Nanobody mutations at the interface with a nitrite reductase small subunit

The target was the small subunit of nitrite reductase (NAD(P)H) from Gammaproteobacteria.

Target sequence: MQRVCELSDLAPNSGVCALINNVQVAIFQLVDSKSQTSVYALSNWDPIGKANVMYRGLIGSISDEPVICSPLYKQHYSLVTGRCFESEEMHLSVYRCVVENQHVFVGLADAATFAA

Starting nanobody, numbered sequentially along the chain: EVQLVESGGGVVQPGGSLRLSCAASGFPIRLYIMYWYRQAAGIERELIASILLDGELKYVDSVKGRFTISRDNSENTMYLQMNSLRAEDTGLYYCASELLGARINSDESNDYWGQGTLVTVSS

Backbone model:
Amino acid sequence: MQRVCELSDLAPNSGVCALINNVQVAIFQLVDSKSQTSVYALSNWDPIGKANVMYRGLIGSISDEPVICSPLYKQHYSLVTGRCFESEEMHLSVYRCVVENQHVFVGLADAATFAA
Amino acid sequence: EVQLVESGGGVVQPGGSLRLSCAASGFPIRLYIMYWYRQAAGIERELIASILLDGELKYVDSVKGRFTISRDNSENTMYLQMNSLRAEDTGLYYCASELLGARINSDESNDYWGQGTLVTVSS
């Protein structure tokens, strides 16, 4: 896990891009209707648009699942799973994210087998 | 109300089989990484199998080829098929779930755990 930013660096319902070990990571802060906050970290690379643009996308919801809409071709990726709603073969990598003491930490390894 | 409930544990002879179930309520398991852990007496809890968000399955070496993790998203239930059971497989088996993002100032936990089901392999 690497410290990436402070929580205050994230605007509500928007994203920023961070460079972590030469990987561009899009980090999103979501505030729901009950004012509860979540943070998600995904690849900034849009595999359909073939560009590092995901942090600029529009945050939304499909069937109560939070999504990010690509700014290039308007396809939707799940912020939770990375799956693309319009193309079963396309996805974004999803990274483990933790917030401790107002600092955002991101782990670049895929989610499988981290020992605590 | 969020809950994970394991079932299917019991007493079995070496070489036997058991199928464990982990029924989830209050959240859709398809959005979570799902895990099976086990804990033998006097030993730390050990991760044994997982289902990743993309459906990839992972196992520790001690259970590879003998145990199969699976899930049924329509039933919101995860399974562990245990074959060729050995005495060292004896212990409490737990299911757990993990959300990769972070919830802040939330009344929901990022991680959920079941209470465990006992598996005893005795000769």

All structures and outcomes here came from computational prediction, not from an assay.

1. Carrying K58T+I104Y, the binder was predicted to bind about as well as the starting design, which remained the running best. In CDR3, Ile104 had rested against target Leu7, Thr37 and Val99, with a backbone hydrogen bond to Thr37. Tyrosine kept most of this, trading the Thr37 packing for a hydrogen bond to target Gln102. CDR2 position 58 made no lasting contact as lysine or threonine.

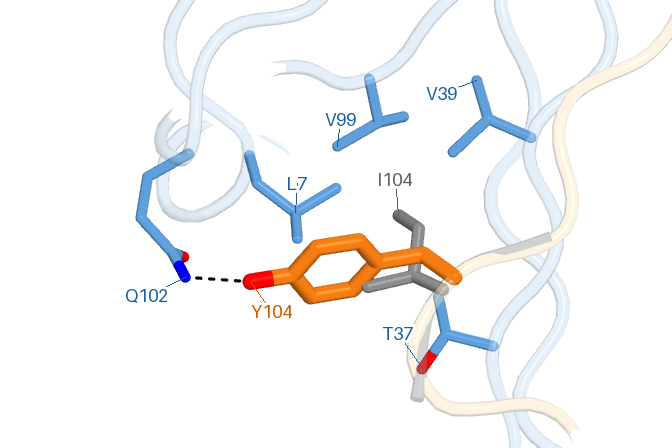
I104Y beside target Leu7, Thr37, Val99 and Gln102, with the old side chain gray, the new one orange and target residues blue. Dashes in these pictures mark polar contacts in a single prediction; the text follows the consensus of the predictions, so the two can differ.

2. The predicted effect of I33Y+I104T on binding, judged against the running best, was a large reduction. The candidate could not be placed reliably on the target, so its contacts were unknown. Small, polar threonine may have covered target Leu7 and Val99 poorly, or tyrosine may have been too bulky where CDR1 Ile33 had only grazed target Arg96 and Ala111.

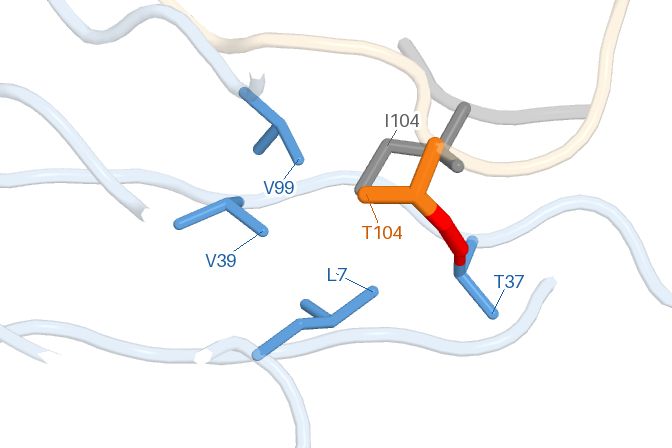
I104T with target Leu7, Thr37, Val39 and Val99.

3. The L31Y+G101A variant, modelled in complex with the target, was seemingly a stronger binder and became the running best. In CDR1, Tyr31 kept leucine's contact with target Glu65 and also reached Val80. In CDR3, Ala101 set a methyl group against target Tyr40, which glycine had hardly touched. Either gain may have helped offset the lost salt bridge between binder Arg30 and target Glu65.

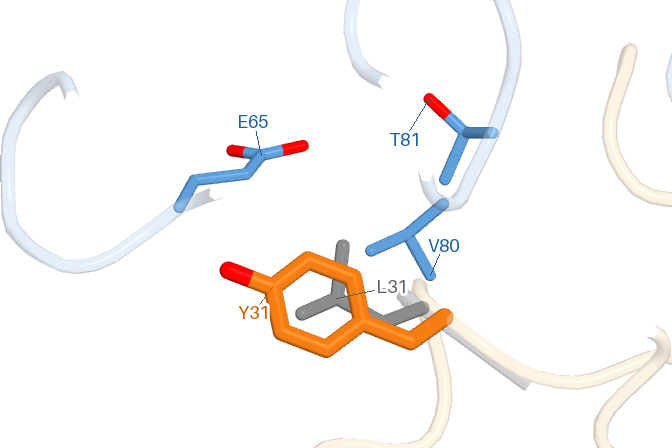
L31Y with target Glu65, Val80 and Thr81.

4. L100Y+A102V in the binder, compared with the running best, produced far looser predicted binding. No dependable complex emerged. Binder Leu100 and Ala102 had formed backbone hydrogen bonds with target strand residues Cys97 and Val39, respectively. Such pairing holds the chains close, so either larger side chain may have lacked room.

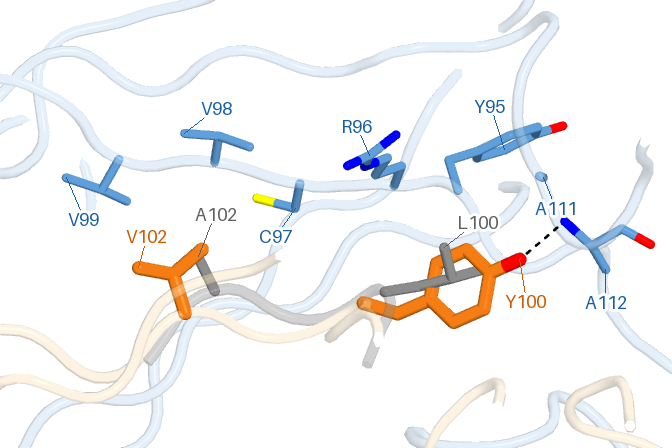
L100Y+A102V with target Tyr95, Arg96, Cys97, Val98 and Val99.

5. With L53I+L100F applied, binding was predicted to be greatly reduced, and the bound arrangement was uncertain. CDR2 Leu53 had lain against target Thr81 and Val94, and CDR3 Leu100 against target Val94, Tyr95 and Arg96. Both mutations preserved hydrophobicity, which suggested a problem of shape, though neither could be singled out.

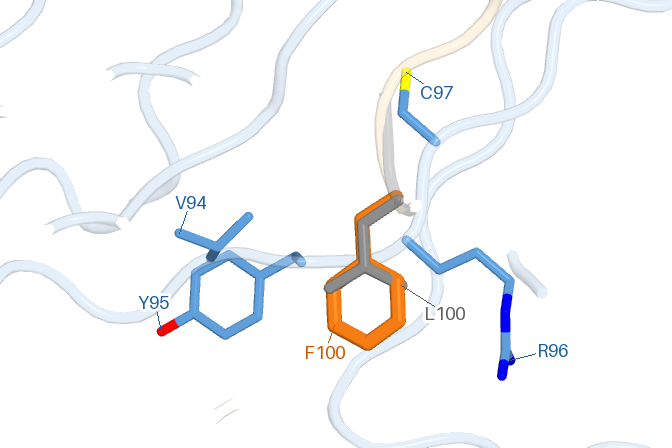
L100F with target Val94, Tyr95, Arg96 and Cys97.

6. Carrying K58N+E98I, the binder was severely impaired in predicted binding. In the running best, binder Lys58 now formed a salt bridge with target Asp110, as binder Glu98 did with target Arg96. Both bridges disappeared: Asn58 leaned on target Ala112, and Ile98 only brushed Arg96. Neutral side chains probably could not replace this charge pairing, although each bridge's share was unresolved.

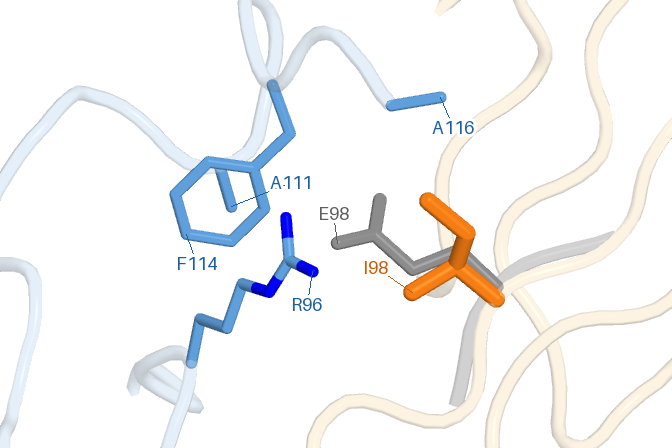
E98I with target Arg96, Ala111, Phe114 and Ala116.

7. The computed effect of I33V on binding was an improvement, making this candidate the running best. CDR1 Ile33 had made marginal contact with target Ala111, and valine, one carbon smaller, made no steady contact. The contacts did not explain the gain, though a smaller residue may have eased crowding.

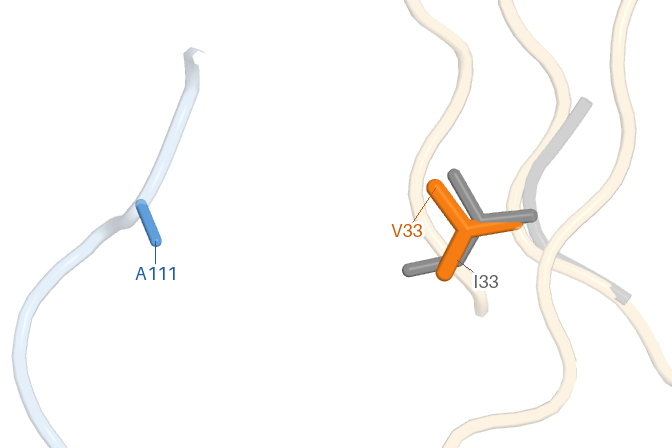
I33V with target Ala111.

8. The I29F+D107T variant, modelled with the target, was seemingly no different as a binder and was not kept. Neither CDR1 position 29 nor CDR3 position 107 engaged the target consistently, before or after. A contact between binder Trp113 and target Ala116 was lost at no evident cost.

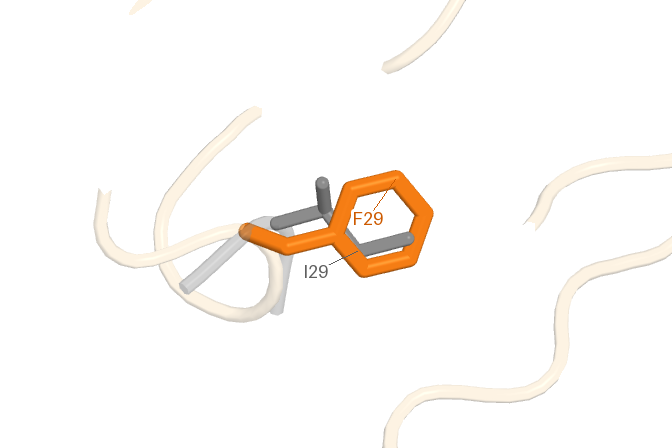
I29F, with no target residue near enough to draw.

9. D107T alone, compared with the running best, produced equivalent predicted binding, so Asp107 stayed. Neither aspartate nor threonine held a contact with the target, which probably explained why removing this CDR3 charge mattered little.

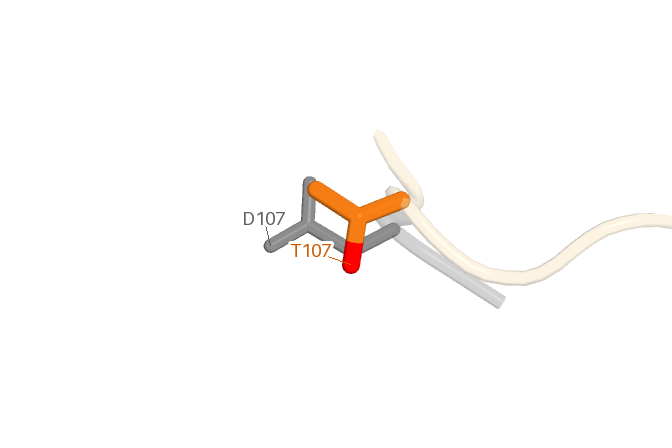
D107T, with no target residue near enough to draw.

10. With A101G applied, binding was expected to be reduced. Without its methyl group, binder position 101 merely skimmed target Val39, Tyr40 and Cys97, and binder Leu100 lost its contact with target Tyr95. This reversal isolated one mutation from candidate 3 and supported keeping alanine, which probably both filled space against Tyr40 and stiffened the loop.

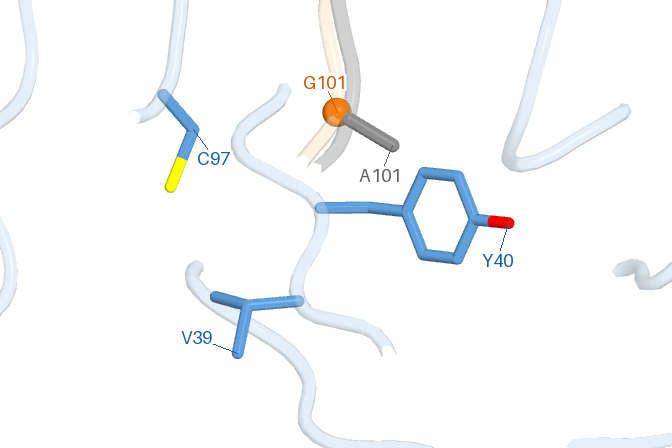
A101G with target Val39, Tyr40 and Cys97.

11. Carrying L100F+N105Q, the binder was improved in predicted binding and became the running best. Phe100 retained leucine's contacts with target Val94, Tyr95 and Arg96 and the backbone bond to Cys97, while also reaching Asp110. Binder Gln105 only grazed target Ser35 and Gln36. Elsewhere, binder Tyr35 shifted from target Phe114 to Ala112, and binder Leu47 replaced Tyr37 against Phe114. The larger ring was a plausible but unisolated source of the gain. Its acceptance here suggested that candidate 5 had suffered from L53I or from its different sequence background.

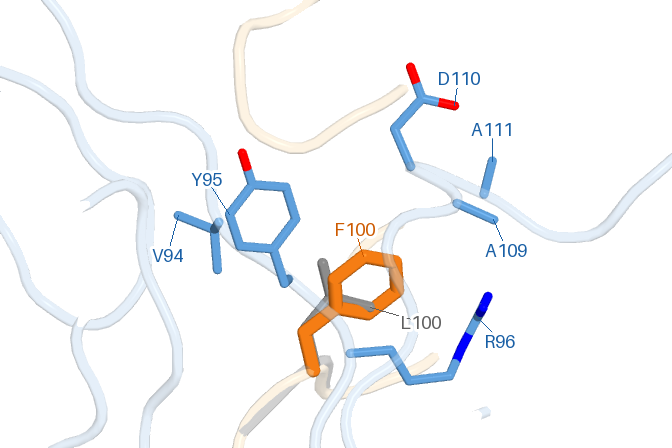
L100F with target Val94, Tyr95, Arg96 and Asp110.

12. The predicted effect of F100L+I104V on binding, judged against the running best, was a reduction. Binder Leu100 touched target Ala111 instead of Asp110, and binder Val104 fell short of Leu7 in a target helix. Both positions kept their backbone hydrogen bonds, so poorer side-chain filling at one or both was the likely cause.

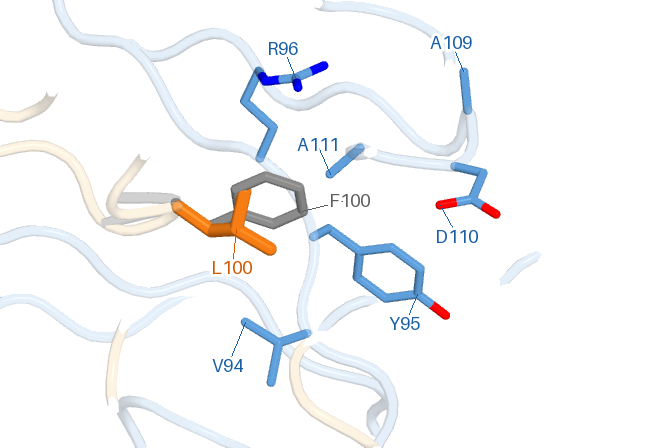
F100L with target Val94, Tyr95, Arg96, Asp110 and Ala111.

13. The Y31H variant, modelled in the complex, seemingly bound about as well as the running best, which kept Tyr31. Histidine held on to target Val80 but lost Glu65. This suggested that the Glu65 contact was dispensable and that a smaller ring could serve here.

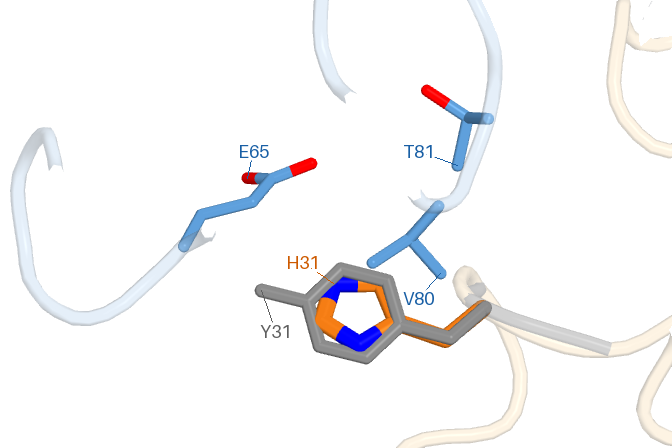
Y31H with target Glu65, Val80 and Thr81.

14. E56S in the binder produced computed binding equivalent to that of the running best and was not carried forward. CDR2 Glu56 had sat near the similarly negative target Asp110, whereas serine made no stable contact. Any repulsion was apparently mild, perhaps because a flexible glutamate can turn toward solvent.

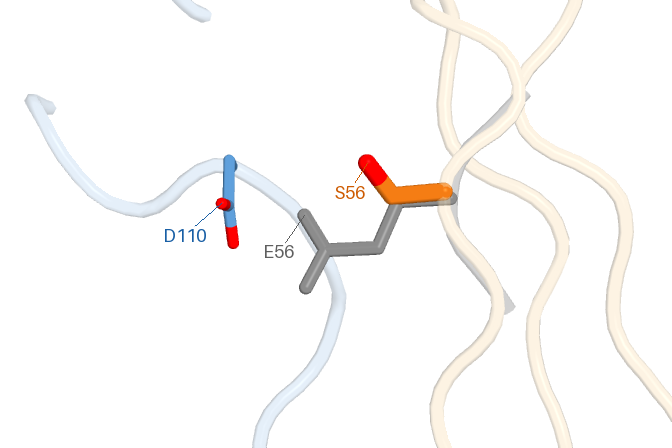
E56S with target Asp110.

15. With R30P applied, predicted binding was reduced. Arginine and proline alike scarcely met target Thr81, so direct contacts did not account for the loss. Proline restricts the backbone and may have reshaped CDR1. Consistent with this, binder Tyr31 gained a hydrogen bond to target Glu65, while binder Tyr35 lost its bond to target Ala112.

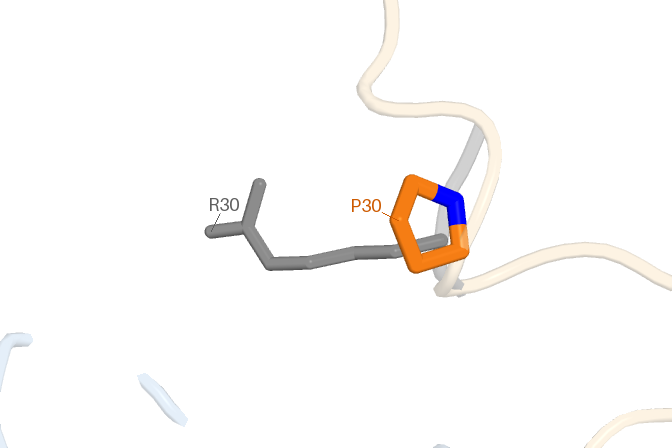
R30P, with no target residue near enough to draw.

16. Carrying F100L+A102S, the binder was impaired in modelled binding relative to the running best. Binder Ser102 gained a hydrogen bond to the backbone of target Val99 but no longer packed against Cys97. Binder Leu100 again missed target Asp110, and binder Tyr35 let go of target Ala112. The shared outcome with candidate 12 pointed toward F100L, although burying a hydroxyl at position 102 may also have carried a cost.

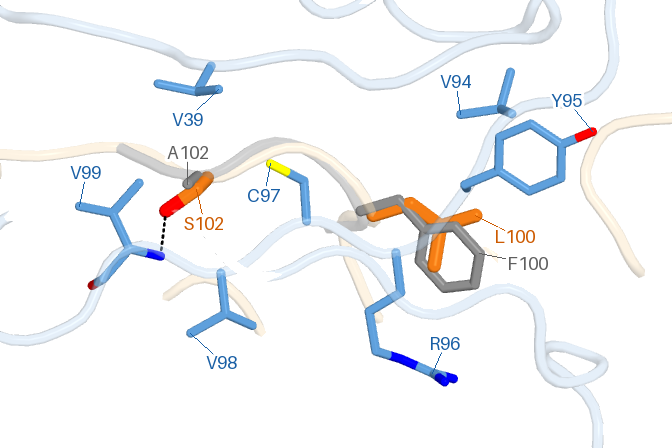
F100L+A102S with target Val39 and Val94 through Val99.

17. The predicted effect of Y35V+I104E on binding was a large reduction, and no trustworthy complex was obtained. Valine lacked the hydroxyl with which CDR1 Tyr35 had bonded to the backbone of target Ala112. Glutamate put a charge where binder Ile104 had met hydrophobic target Leu7 and Val99. Either change could have been responsible.

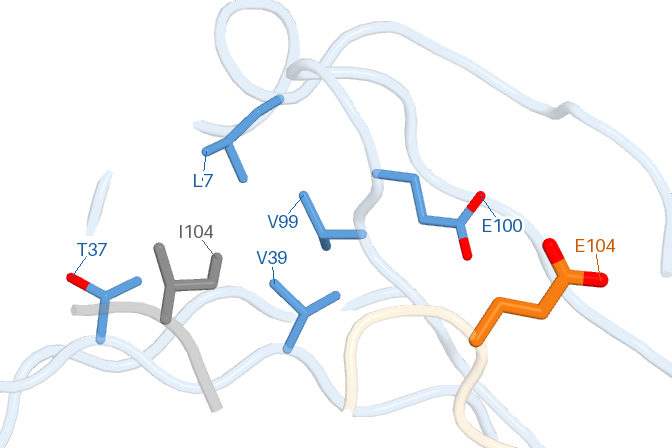
I104E overlaid on the earlier design's pose, with target Leu7, Thr37, Val39, Val99 and Glu100.

18. The F100H variant, modelled with the target, was seemingly a much weaker binder. Histidine kept the contacts with target Val94 through Cys97 and even added a hydrogen bond to the Val94 backbone, but lost Asp110. Binder Leu52 also parted from target Asp110 and Ala111, and binder Leu47 from target Phe114. A new salt bridge from binder Asp111 to target Arg96 did not compensate. The site appeared to value hydrophobic bulk over extra polar bonds.

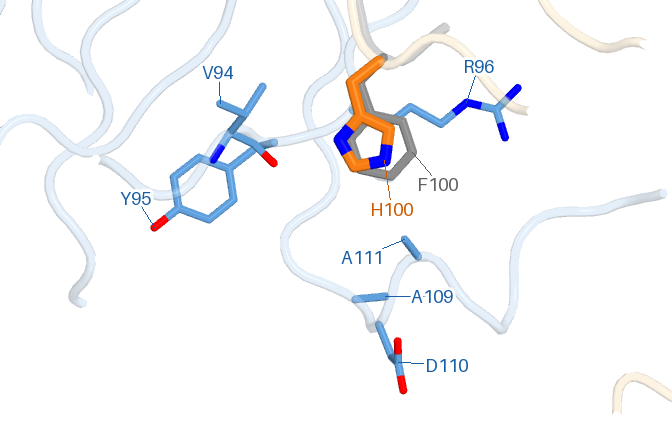
F100H with target Val94, Tyr95, Arg96 and Asp110.

19. R103Q+I104Q in the binder, compared with the running best, produced far looser predicted binding, with no reliable placement on the target. Binder Arg103 had only brushed target Thr37 and Ser38, whereas Ile104 had been seated against target Leu7 and Val99. As in candidates 2 and 17, a polar residue at position 104 was a likely cause, but it was never tested alone.

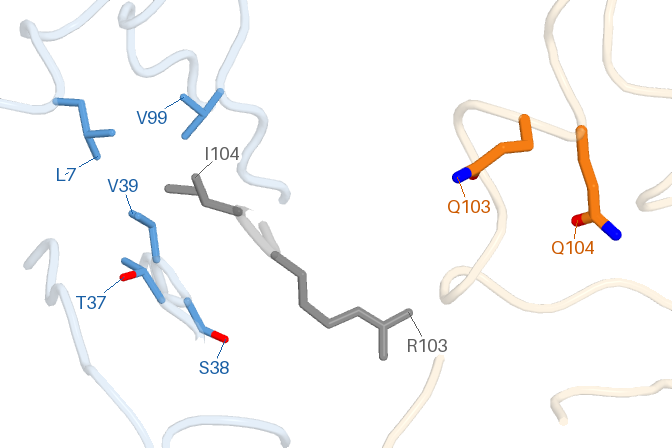
R103Q+I104Q overlaid on the earlier design's pose, with target Leu7, Thr37, Ser38, Val39 and Val99.

The best design overall was candidate 11, which carried L31Y+I33V+L100F+G101A+N105Q. It was predicted to bind far better than the starting nanobody, with a confidently modelled interface.

Final sequence: EVQLVESGGGVVQPGGSLRLSCAASGFPIRYYVMYWYRQAAGIERELIASILLDGELKYVDSVKGRFTISRDNSENTMYLQMNSLRAEDTGLYYCASELFAARIQSDESNDYWGQGTLVTVSS

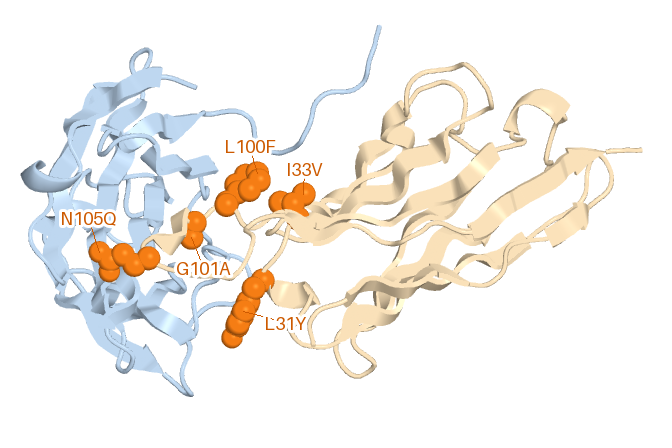
The whole final complex, with the target pale blue, the binder pale orange and side chains that differ from the start as orange spheres.

Against this target, the predictions favored a CDR3 that hydrogen bonded through its backbone at positions 100, 102 and 104 to target Cys97, Val39 and Thr37. The preferred side chains were nonpolar: phenylalanine at 100 against target Val94 through Arg96, alanine at 101 against target Tyr40, and alanine at 102 against target Cys97 and Val98. Position 104 appeared to need enough hydrophobic reach to cover target Leu7 and Val99, which isoleucine or tyrosine supplied.

Around this core, the predictions favored keeping binder Glu98 and Lys58 opposite target Arg96 and Asp110, a ring at binder position 31 against target Val80, and the smaller valine at binder position 33. Binder Tyr35, Leu47, Leu52 and Val60 lined the target loop from Asp110 to Phe114. The predictions disfavored histidine at binder position 100, glycine at 101 and proline at 30. On the less certain evidence of paired mutations, they also disfavored threonine, glutamate or glutamine at 104, enlarging residue 102, and removing both salt bridges.